Side-chain replacements in an antibody Fv designed against eukaryotic translation initiation factor 4C

The site on eukaryotic translation initiation factor 4C sets nonpolar side chains among loops rich in acidic residues. A binder must cover the former while satisfying the polar groups it displaces from water. All structures and binding effects here are model predictions, and experiments might show otherwise.

Target sequence: KPSGKGGKNRRRGKNENESEKRELVFKEDGQEYAQVIKMLGNGRLEAMCFDGVKRLCHIRGKLRKKVWINTSDIILVGLRDYQDNKADVILKYNADEARSLKAYGELPEHGEDHLSPGVQDQPG

Starting Fv sequence: VH: QVQLVQSGAEVKKPGSSVKVSCKASGGTDDSYVSIWVRQAPGQGLEWMGRIFPILGLTNYAQKFQGRVTITADKSTTTAYMELSSLRSEDTAVYYCARQGQDEDGKRRDDWGQGTLVTVSS VL: DIQMTQSPSTLSASVGDRVTITCRASQSVYSYLAWYQQKPGKAPKLLIYKASTLYSGVPSRFSGSGSGTEFTLTISSLQPDDFATYYCQQYHRYPETFGQGTKLEIK

Predicted complex (target, then binder):
């Protein structure tokens, strides 16, 4: 007799990452929040850090196995002692975490009737 | 060497708005932060807000939230700060600045010459 | 907002003196602290960033130290060009607040 278990596993996928309740991580000494500008491949990306510096960031292999990082994601990076234009990705924030960081005043926001002219520069 | 040239002095009535421009010449790339700081007569420096032109994101000091709008036009290399609902205590010199990095990754700061805005009835 | 408090508010000194200006933050700003010099009618000029890194073109008589909540700007041998107002600024969190300034006057 087949013990079936009929299609159970309707695993909803939504959840690759764990958008669960991990504690919100704030930046500490030697760290900065950033937004990904461009994925470069091979575990590298370019991000605009909110201290005003654009940095080449490396994603360590363990993190790459856990999360998928794309352009526009909000991340936390660890800065270098010298070589201020490089950093290492520590974690990627999910949408709820980014909203919480904005509410705490940690991240920049879009302006109200915003739409800075410089945003639409695809060309180039 | 980036030079920042701001628009000229303005005299405004209470309740009106002012829009100060800050044009850059000789820039190297667009990954800078444009910052606005003001200084009332005889007073210290007061940070107003910033824009990240490459991202289109801003931060404003809470004191100015709702009255200030900072924008950047990359095609003309010009940033703008508009302050509305002016009051006499908004009389100040308004400075723009750019914070970025040189080719070696070292910090580079450039400041405009300042724009006096006088608000009087 | 992080409050930045400078002391002294006014300092009188002579050419050749060693002067020290202090800056205290209401909460830790780690090493994200800058020092600016401003002369009347002119825009501020960056002297030190990252608490102790000398900005390009700034004379080596200027130095900065400190981290966390207490910071110091030192001018080792005051020159006539150094009479100005000095501001500290934290840039750990926006608004990137300035101290109230220290006016360095010739004695």
């Amino acid at each position: 007799k087949p013990s079936g278990k009929g299609g159970k596993n309707r695993r909803r996928g939504k959840n690759e990452n764990e958008s669960e309740k991990r504690e919100l991580v704030f930046k500490e000494d030697g760290q900065e929040y950033a937004q990904v500008i461009k994925m470069l491949g091979n575990g590298r990306l370019e991000a605009m850090c909110f201290d005003g510096v654009k940095r080449l960031c490396h994603i360590r292999g363990k993190l790459r196995k856990k999360v998928w990082i794309n352009t526009s994601d909000i991340i936390l990076v660890g800065l270098r002692d010298y070589q201020d234009n490089k950093a290492d990705v520590i974690l990627k924030y999910n949408a709820d975490e980014a909203r919480s960081l904005k509410a705490y005043g940690e991240l920049p926001e879009h302006g109200e009737d915003h739409l800075s002219p410089g945003v639409q520069d695809q060309p180039g | 060497q980036v030079q920042l040239v701001q628009s000229g002095a303005e005299v405004k009535k209470p309740g009106s708005s002012v829009k100060v421009s800050c044009k850059a010449s000789g820039g190297t790339d667009d990954s800078y932060v444009s910052i606005w700081v003001r200084q009332a007569p005889g007073q210290g420096l007061e940070w107003m807000g910033r824009i990240f032109p490459i991202l289109g994101l801003t931060n404003y000091a809470q004191k100015f939230q709702g009255r200030v709008t900072i924008t950047a036009d990359k095609s003309t290399t010009t940033a703008y700060m508009e302050l509305s609902s002016l009051r006499s205590e908004d009389t100040a010199v308004y400075y723009c600045a750019r914070q970025g990095q040189d080719e070696d990754g070292k910090r580079r700061d450039d400041w405009g010459q300042g724009t006096l805005v006088t608000v009087s009835s | 907002d992080i409050q930045m408090t400078q002391s002294p508010s006014t300092l009188s000194a002579s050419v050749g003196d060693r002067v020290t200006i202090t800056c205290r933050a209401s909460q830790s700003v780690y090493s994200y602290l800058a020092w600016y010099q401003q002369k009347p009618g002119k825009a501020p000029k960056l002297l030190i960033y990252k608490a102790s890194t000398l900005y390009s073109g700034v004379p080596s008589r200027f130095s900065g130290s400190g981290s966390g909540t207490e910071f110091t700007l030192t001018i080792s041998s005051l020159q006539p060009d150094d009479f100005a107002t000095y501001y500290c600024q934290q840039y750990h969190r926006y608004p990137e607040t300035f101290g109230q300034g220290t006016k360095l006057e010739i004695k």

Numbering is sequential along each chain. Each variant derives from, and is compared with, the incumbent, the best design so far.

The first variant carries light-chain p.Tyr30Leu, at a CDR-L1 tyrosine lying against target Glu28 and Asp29. Predicted binding is preserved, and the starting design remains the incumbent. Leucine keeps only the Glu28 contact, but light-chain Ser31 gains hydrogen bonding to target Asp29, which may compensate.

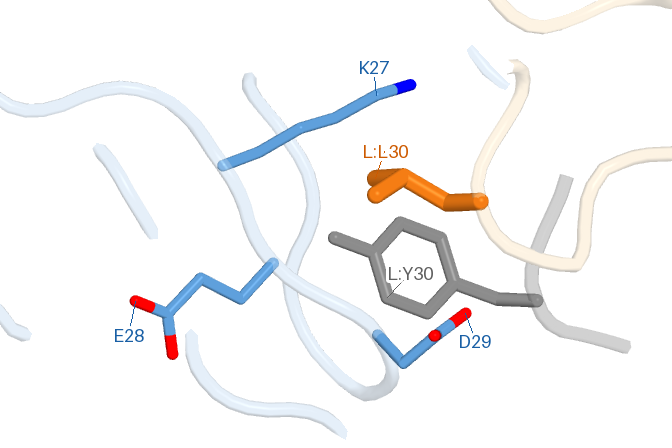
Light-chain p.Tyr30Leu with target Lys27, Glu28 and Asp29, showing the old side chain in gray, the new in orange and target residues in blue. In every panel, a dashed line is a polar contact in that particular model; the text follows the consensus of the predictions, so the two can differ.

Heavy-chain p.Leu57Arg replaces a CDR-H2 leucine that touches target Phe50, Pro108, Glu109 and His110. Modelled binding falls far behind that of the incumbent. No reliable pose emerges, plausibly because a long, charged side chain suits the phenylalanine and proline surface poorly, despite the nearby glutamate.

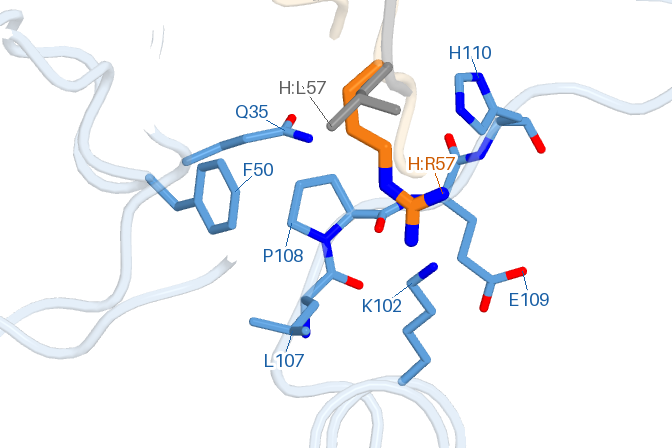
Heavy-chain p.Leu57Arg, overlaid on the incumbent's pose, with target Phe50, Pro108, Glu109 and His110.

Heavy-chain p.Phe52Ile removes a CDR-H2 ring resting on target Met48, Phe50 and Pro108. Predicted binding persists essentially unchanged, and the incumbent stays. In a shifted pose, isoleucine still covers Met48 and Phe50, and heavy-chain Asp30 gains a salt bridge to target Lys54. Nonpolar bulk appears sufficient in this background.

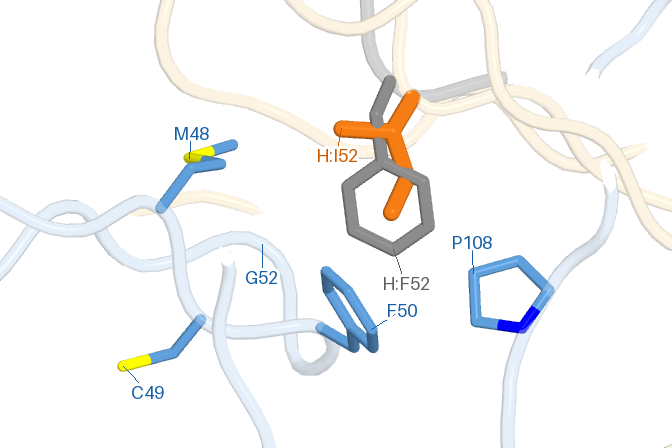
Heavy-chain p.Phe52Ile with target Met48, Phe50 and Pro108.

Heavy-chain p.Ser31Gly and light-chain p.Ser31Gly remove serines that respectively contact target Lys54 and graze target Asp29. The Fv is predicted to bind neither more tightly nor more weakly, and the pair is not retained. The heavy-chain glycine only skims the target and the light-chain glycine has no persistent contact, suggesting that these serines contribute little here.

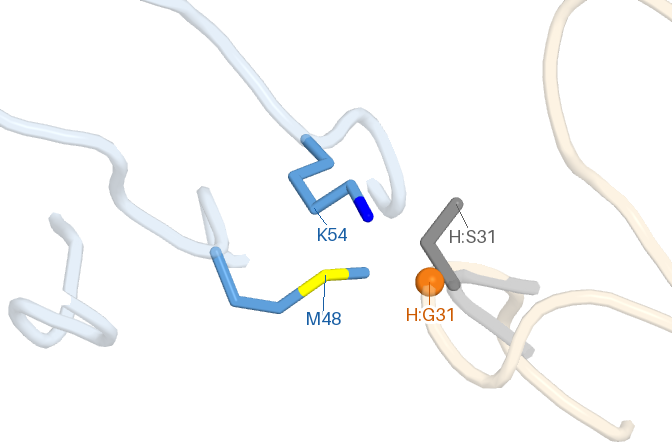
Heavy-chain p.Ser31Gly with target Met48 and Lys54.

Light-chain p.Lys50Ile and p.His92Tyr alter a CDR-L2 lysine salt-bridged to target Asp84 and a CDR-L3 histidine whose backbone hydrogen-bonds to target Lys27. Computed affinity is higher, and this variant becomes the incumbent. The pose shifts: Ile50 meets target Tyr82, while Tyr92 hydrogen-bonds to the backbone of target Lys27 and lies against that residue and Glu106. The added packing may outweigh an exposed salt bridge, though neither replacement can be credited alone.

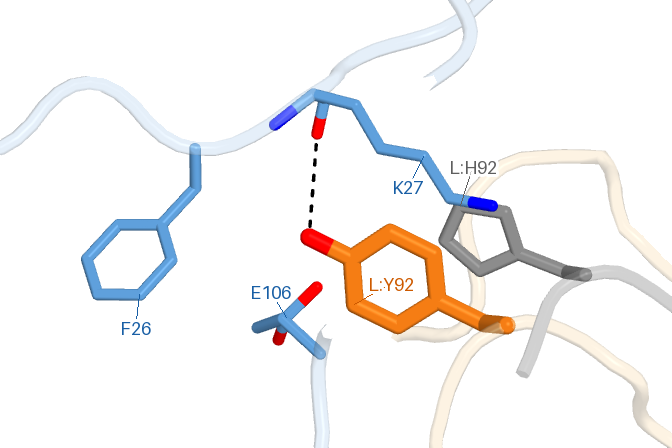
Light-chain p.His92Tyr with target Phe26, Lys27 and Glu106.

Heavy-chain p.Gly105Glu affects a CDR-H3 glycine that brushes target Gln83 and Asp84, and light-chain p.Tyr92Met removes the tyrosine beside target Lys27 and Glu106. Predicted binding is severely impaired. The complex cannot be placed with confidence. Repulsion between glutamate and target Asp84, or loss of the tyrosine's ring and hydroxyl, could be responsible.

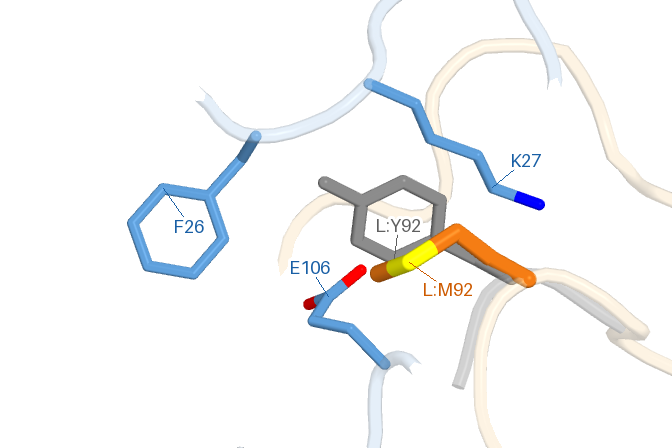
Light-chain p.Tyr92Met, overlaid on the incumbent's pose, with target Phe26, Lys27 and Glu106.

Heavy-chain p.Tyr32Val and p.Phe52Thr replace a CDR-H1 tyrosine marginally touching target Met48 and Gly52 and the phenylalanine over target Met48, Phe50 and Pro108. Modelled binding trails the incumbent's by a wide margin, without a dependable pose. Threonine is smaller and more polar than the isoleucine tolerated earlier and may cover the patch inadequately, although the tyrosine could also support its own loop.

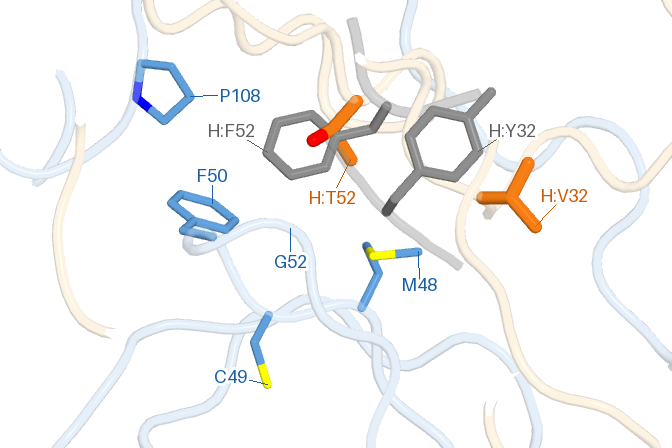
Heavy-chain p.Phe52Thr and p.Tyr32Val with target Met48, Phe50, Gly52 and Pro108.

Heavy-chain p.Gly105Ala and p.Arg107Ile change the glycine near target Gln83 and Asp84 and a CDR-H3 arginine hydrogen-bonded to the backbone of target Asp51. Binding is expected to deteriorate sharply, and the pose is again uncertain. Isoleucine cannot donate a side-chain hydrogen bond. The loop may also need glycine's flexibility, which would fit both variants at heavy-chain position 105, but neither isolates it.

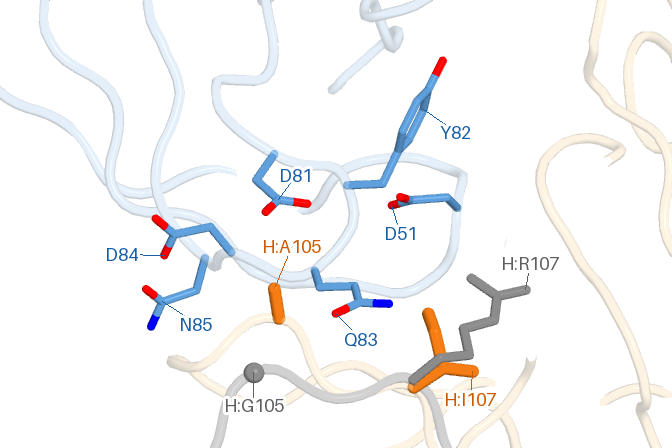
Heavy-chain p.Arg107Ile and p.Gly105Ala, overlaid on the incumbent's pose, with target Asp51, Gln83 and Asp84.

Heavy-chain p.Val33Phe and p.Leu57Val replace a CDR-H1 valine against target Gly52 and the leucine on target Pro108. The Fv becomes a much weaker binder in the model, with no trustworthy pose. Phenylalanine may crowd the close approach to the target glycine, or valine may be too short to reach the proline.

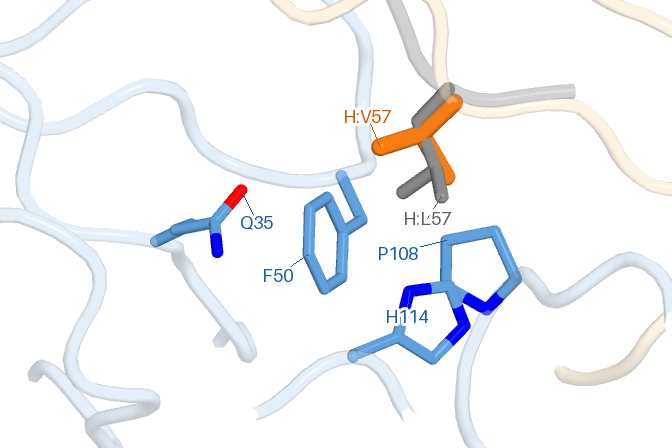
Heavy-chain p.Leu57Val, overlaid on the incumbent's pose, with target Phe50 and Pro108.

Light-chain p.Pro95Arg changes a CDR-L3 proline with no persistent target contact. Predicted affinity is higher, making this variant the incumbent. Arginine has no lasting contact either, so the effect is presumably indirect. As the pose shifts, light-chain Ser31 meets target Tyr82, light-chain Tyr32 meets target Asp51, and heavy-chain Gln101 hydrogen-bonds to the backbone of target Lys54.

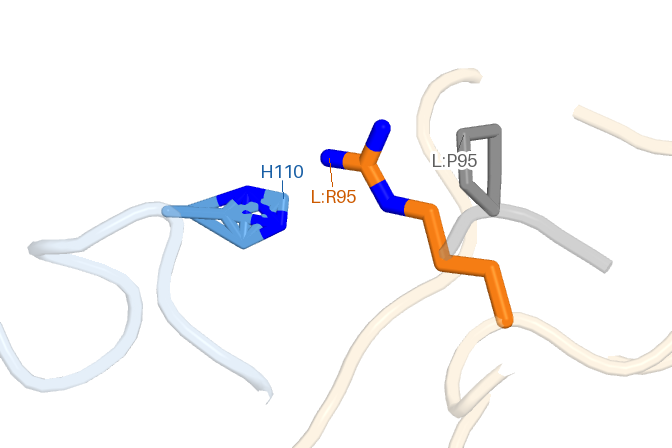
Light-chain p.Pro95Arg with target His110.

Heavy-chain p.Phe52Ile returns alongside heavy-chain p.Gly100Ser. The phenylalanine now covers target Met48 and Phe50, while the CDR-H3 glycine has no stable contact. Predicted binding is impaired. Isoleucine keeps both contacts and serine adds none, but the pose moves and light-chain Thr53 loses its hydrogen bond to target Gln83. Since isoleucine was neutral earlier, the serine or the changed background may be responsible.

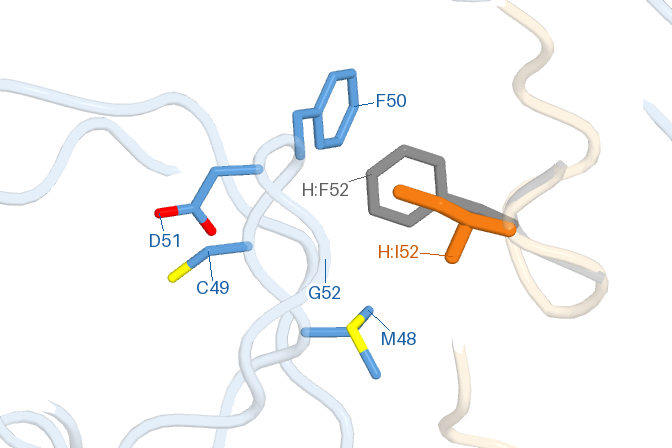
Heavy-chain p.Phe52Ile, with the incumbent overlaid on the variant's pose, beside target Met48 and Phe50.

Light-chain p.Ile50Lys and p.Glu96Tyr replace the isoleucine against target Tyr82 and Gln83 and a CDR-L3 glutamate lacking sustained contact. Modelled binding is far below the incumbent's. Lysine regains the salt bridge to target Asp84, but light-chain Ser31 and Tyr32 lose target Tyr82, and light-chain Thr53 loses its bond to target Gln83. This again suggests that packing outweighs the ion pair, although Tyr96, itself without steady contact, could act indirectly.

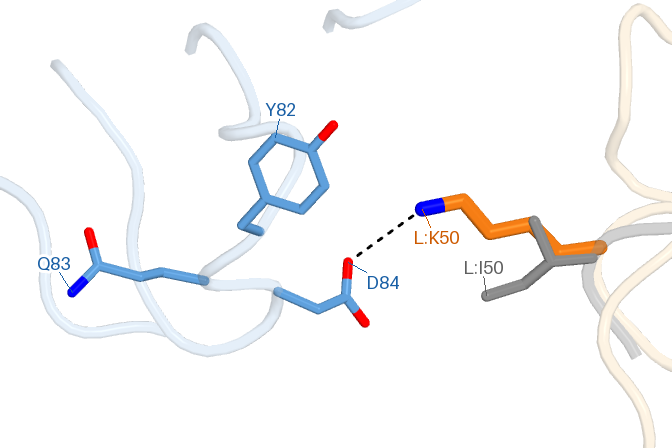
Light-chain p.Ile50Lys with target Tyr82, Gln83 and Asp84.

Light-chain p.Tyr30Arg and p.Tyr32Asp remove two CDR-L1 rings. Tyr30 touches target Asp29, while Tyr32 lies against target Asp51 and Tyr82 and hydrogen-bonds to target Glu32 and the Gln31 backbone. Binding is expected to deteriorate. In a shifted pose, arginine contacts target Glu28 and Asp29, and aspartate pairs with target Lys27 but sits near target Glu32. That repulsion and the lost Tyr32 contacts are plausible causes, though the arginine may contribute.

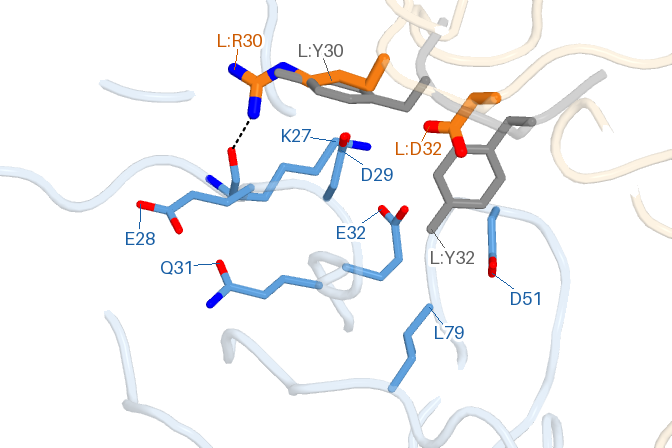
Light-chain p.Tyr32Asp and p.Tyr30Arg with target Lys27, Glu28, Asp29, Glu32 and Asp51.

Heavy-chain p.Ile54Gln replaces a CDR-H2 isoleucine resting on target Ile37 and Met48. The Fv becomes a weaker binder by prediction. Glutamine keeps Ile37 but loses Met48, and its polar amide probably matches this hydrophobic surface poorly.

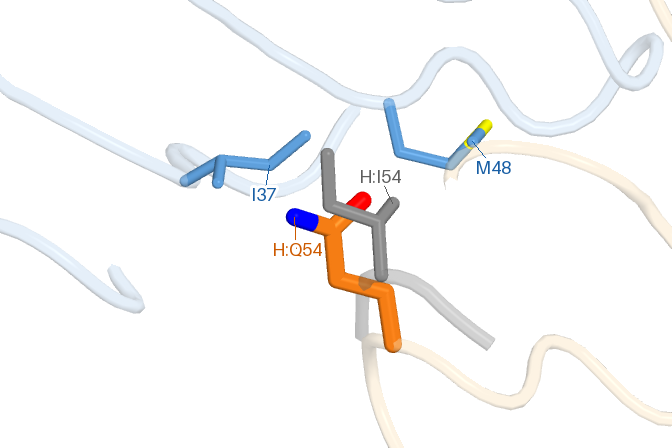
Heavy-chain p.Ile54Gln with target Ile37 and Met48.

Heavy-chain p.Asp109Leu, in CDR-H3, and the reversion light-chain p.Arg95Pro change residues without persistent target contacts. Computed affinity is similar, and the incumbent stays. Neither new residue engages the target steadily, but the pose shifts, trading light-chain contacts with target Tyr82 and Asp51 for heavy-chain contacts with target Pro108, Glu109 and Gly111. Either leucine offsets the reversion or the arginine's advantage is less firm than it appeared.

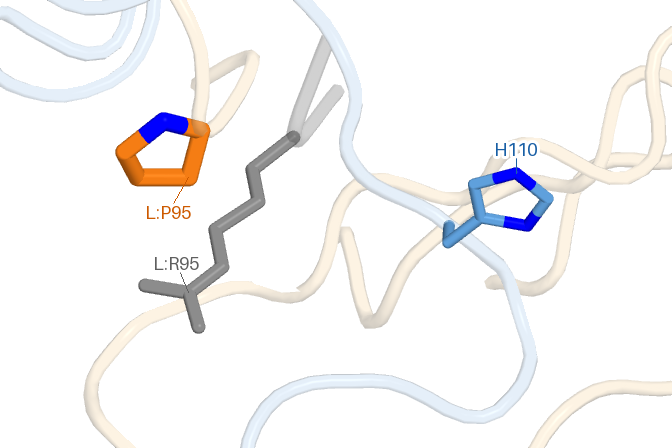
Light-chain p.Arg95Pro with target His110.

The best design overall carries light-chain p.Lys50Ile, p.His92Tyr and p.Pro95Arg with an unchanged heavy chain. It is predicted to bind far better than the starting Fv, through a confidently modelled interface.

Final Fv sequence: VH: QVQLVQSGAEVKKPGSSVKVSCKASGGTDDSYVSIWVRQAPGQGLEWMGRIFPILGLTNYAQKFQGRVTITADKSTTTAYMELSSLRSEDTAVYYCARQGQDEDGKRRDDWGQGTLVTVSS VL: DIQMTQSPSTLSASVGDRVTITCRASQSVYSYLAWYQQKPGKAPKLLIYIASTLYSGVPSRFSGSGSGTEFTLTISSLQPDDFATYYCQQYYRYRETFGQGTKLEIK

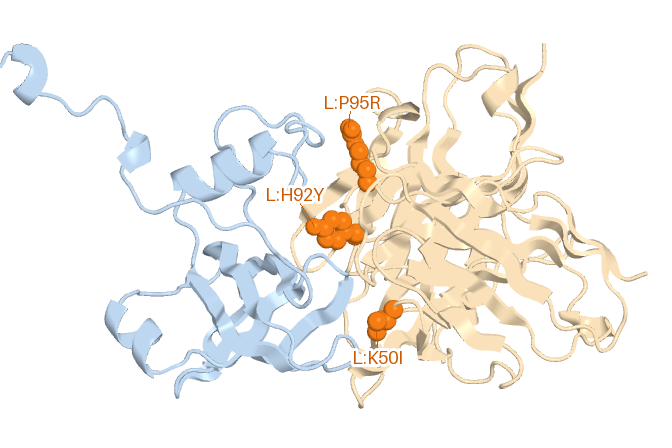
The final complex, with the target in pale blue, the binder in pale orange and side chains differing from the start as orange spheres.

The predictions favor nonpolar coverage of target Ile37, Met48, Phe50 and Pro108 by heavy-chain Phe52, Ile54 and Leu57, with a compact residue such as heavy-chain Val33 facing target Gly52. On the polar side, they favor light-chain Ile50 against target Tyr82 and Gln83, and light-chain Tyr32 and Tyr92, which combine packing with hydrogen bonding. Light-chain Arg93 retains its salt bridge to target Glu106, while Arg95 seems to help indirectly. The predictions argue against polar or charged side chains on the hydrophobic patch and, more tentatively because the replacements were paired, against acids near target Glu32 or Asp84, loss of heavy-chain Gly100, Gly105 or Arg107, and exchanging packing for a salt bridge.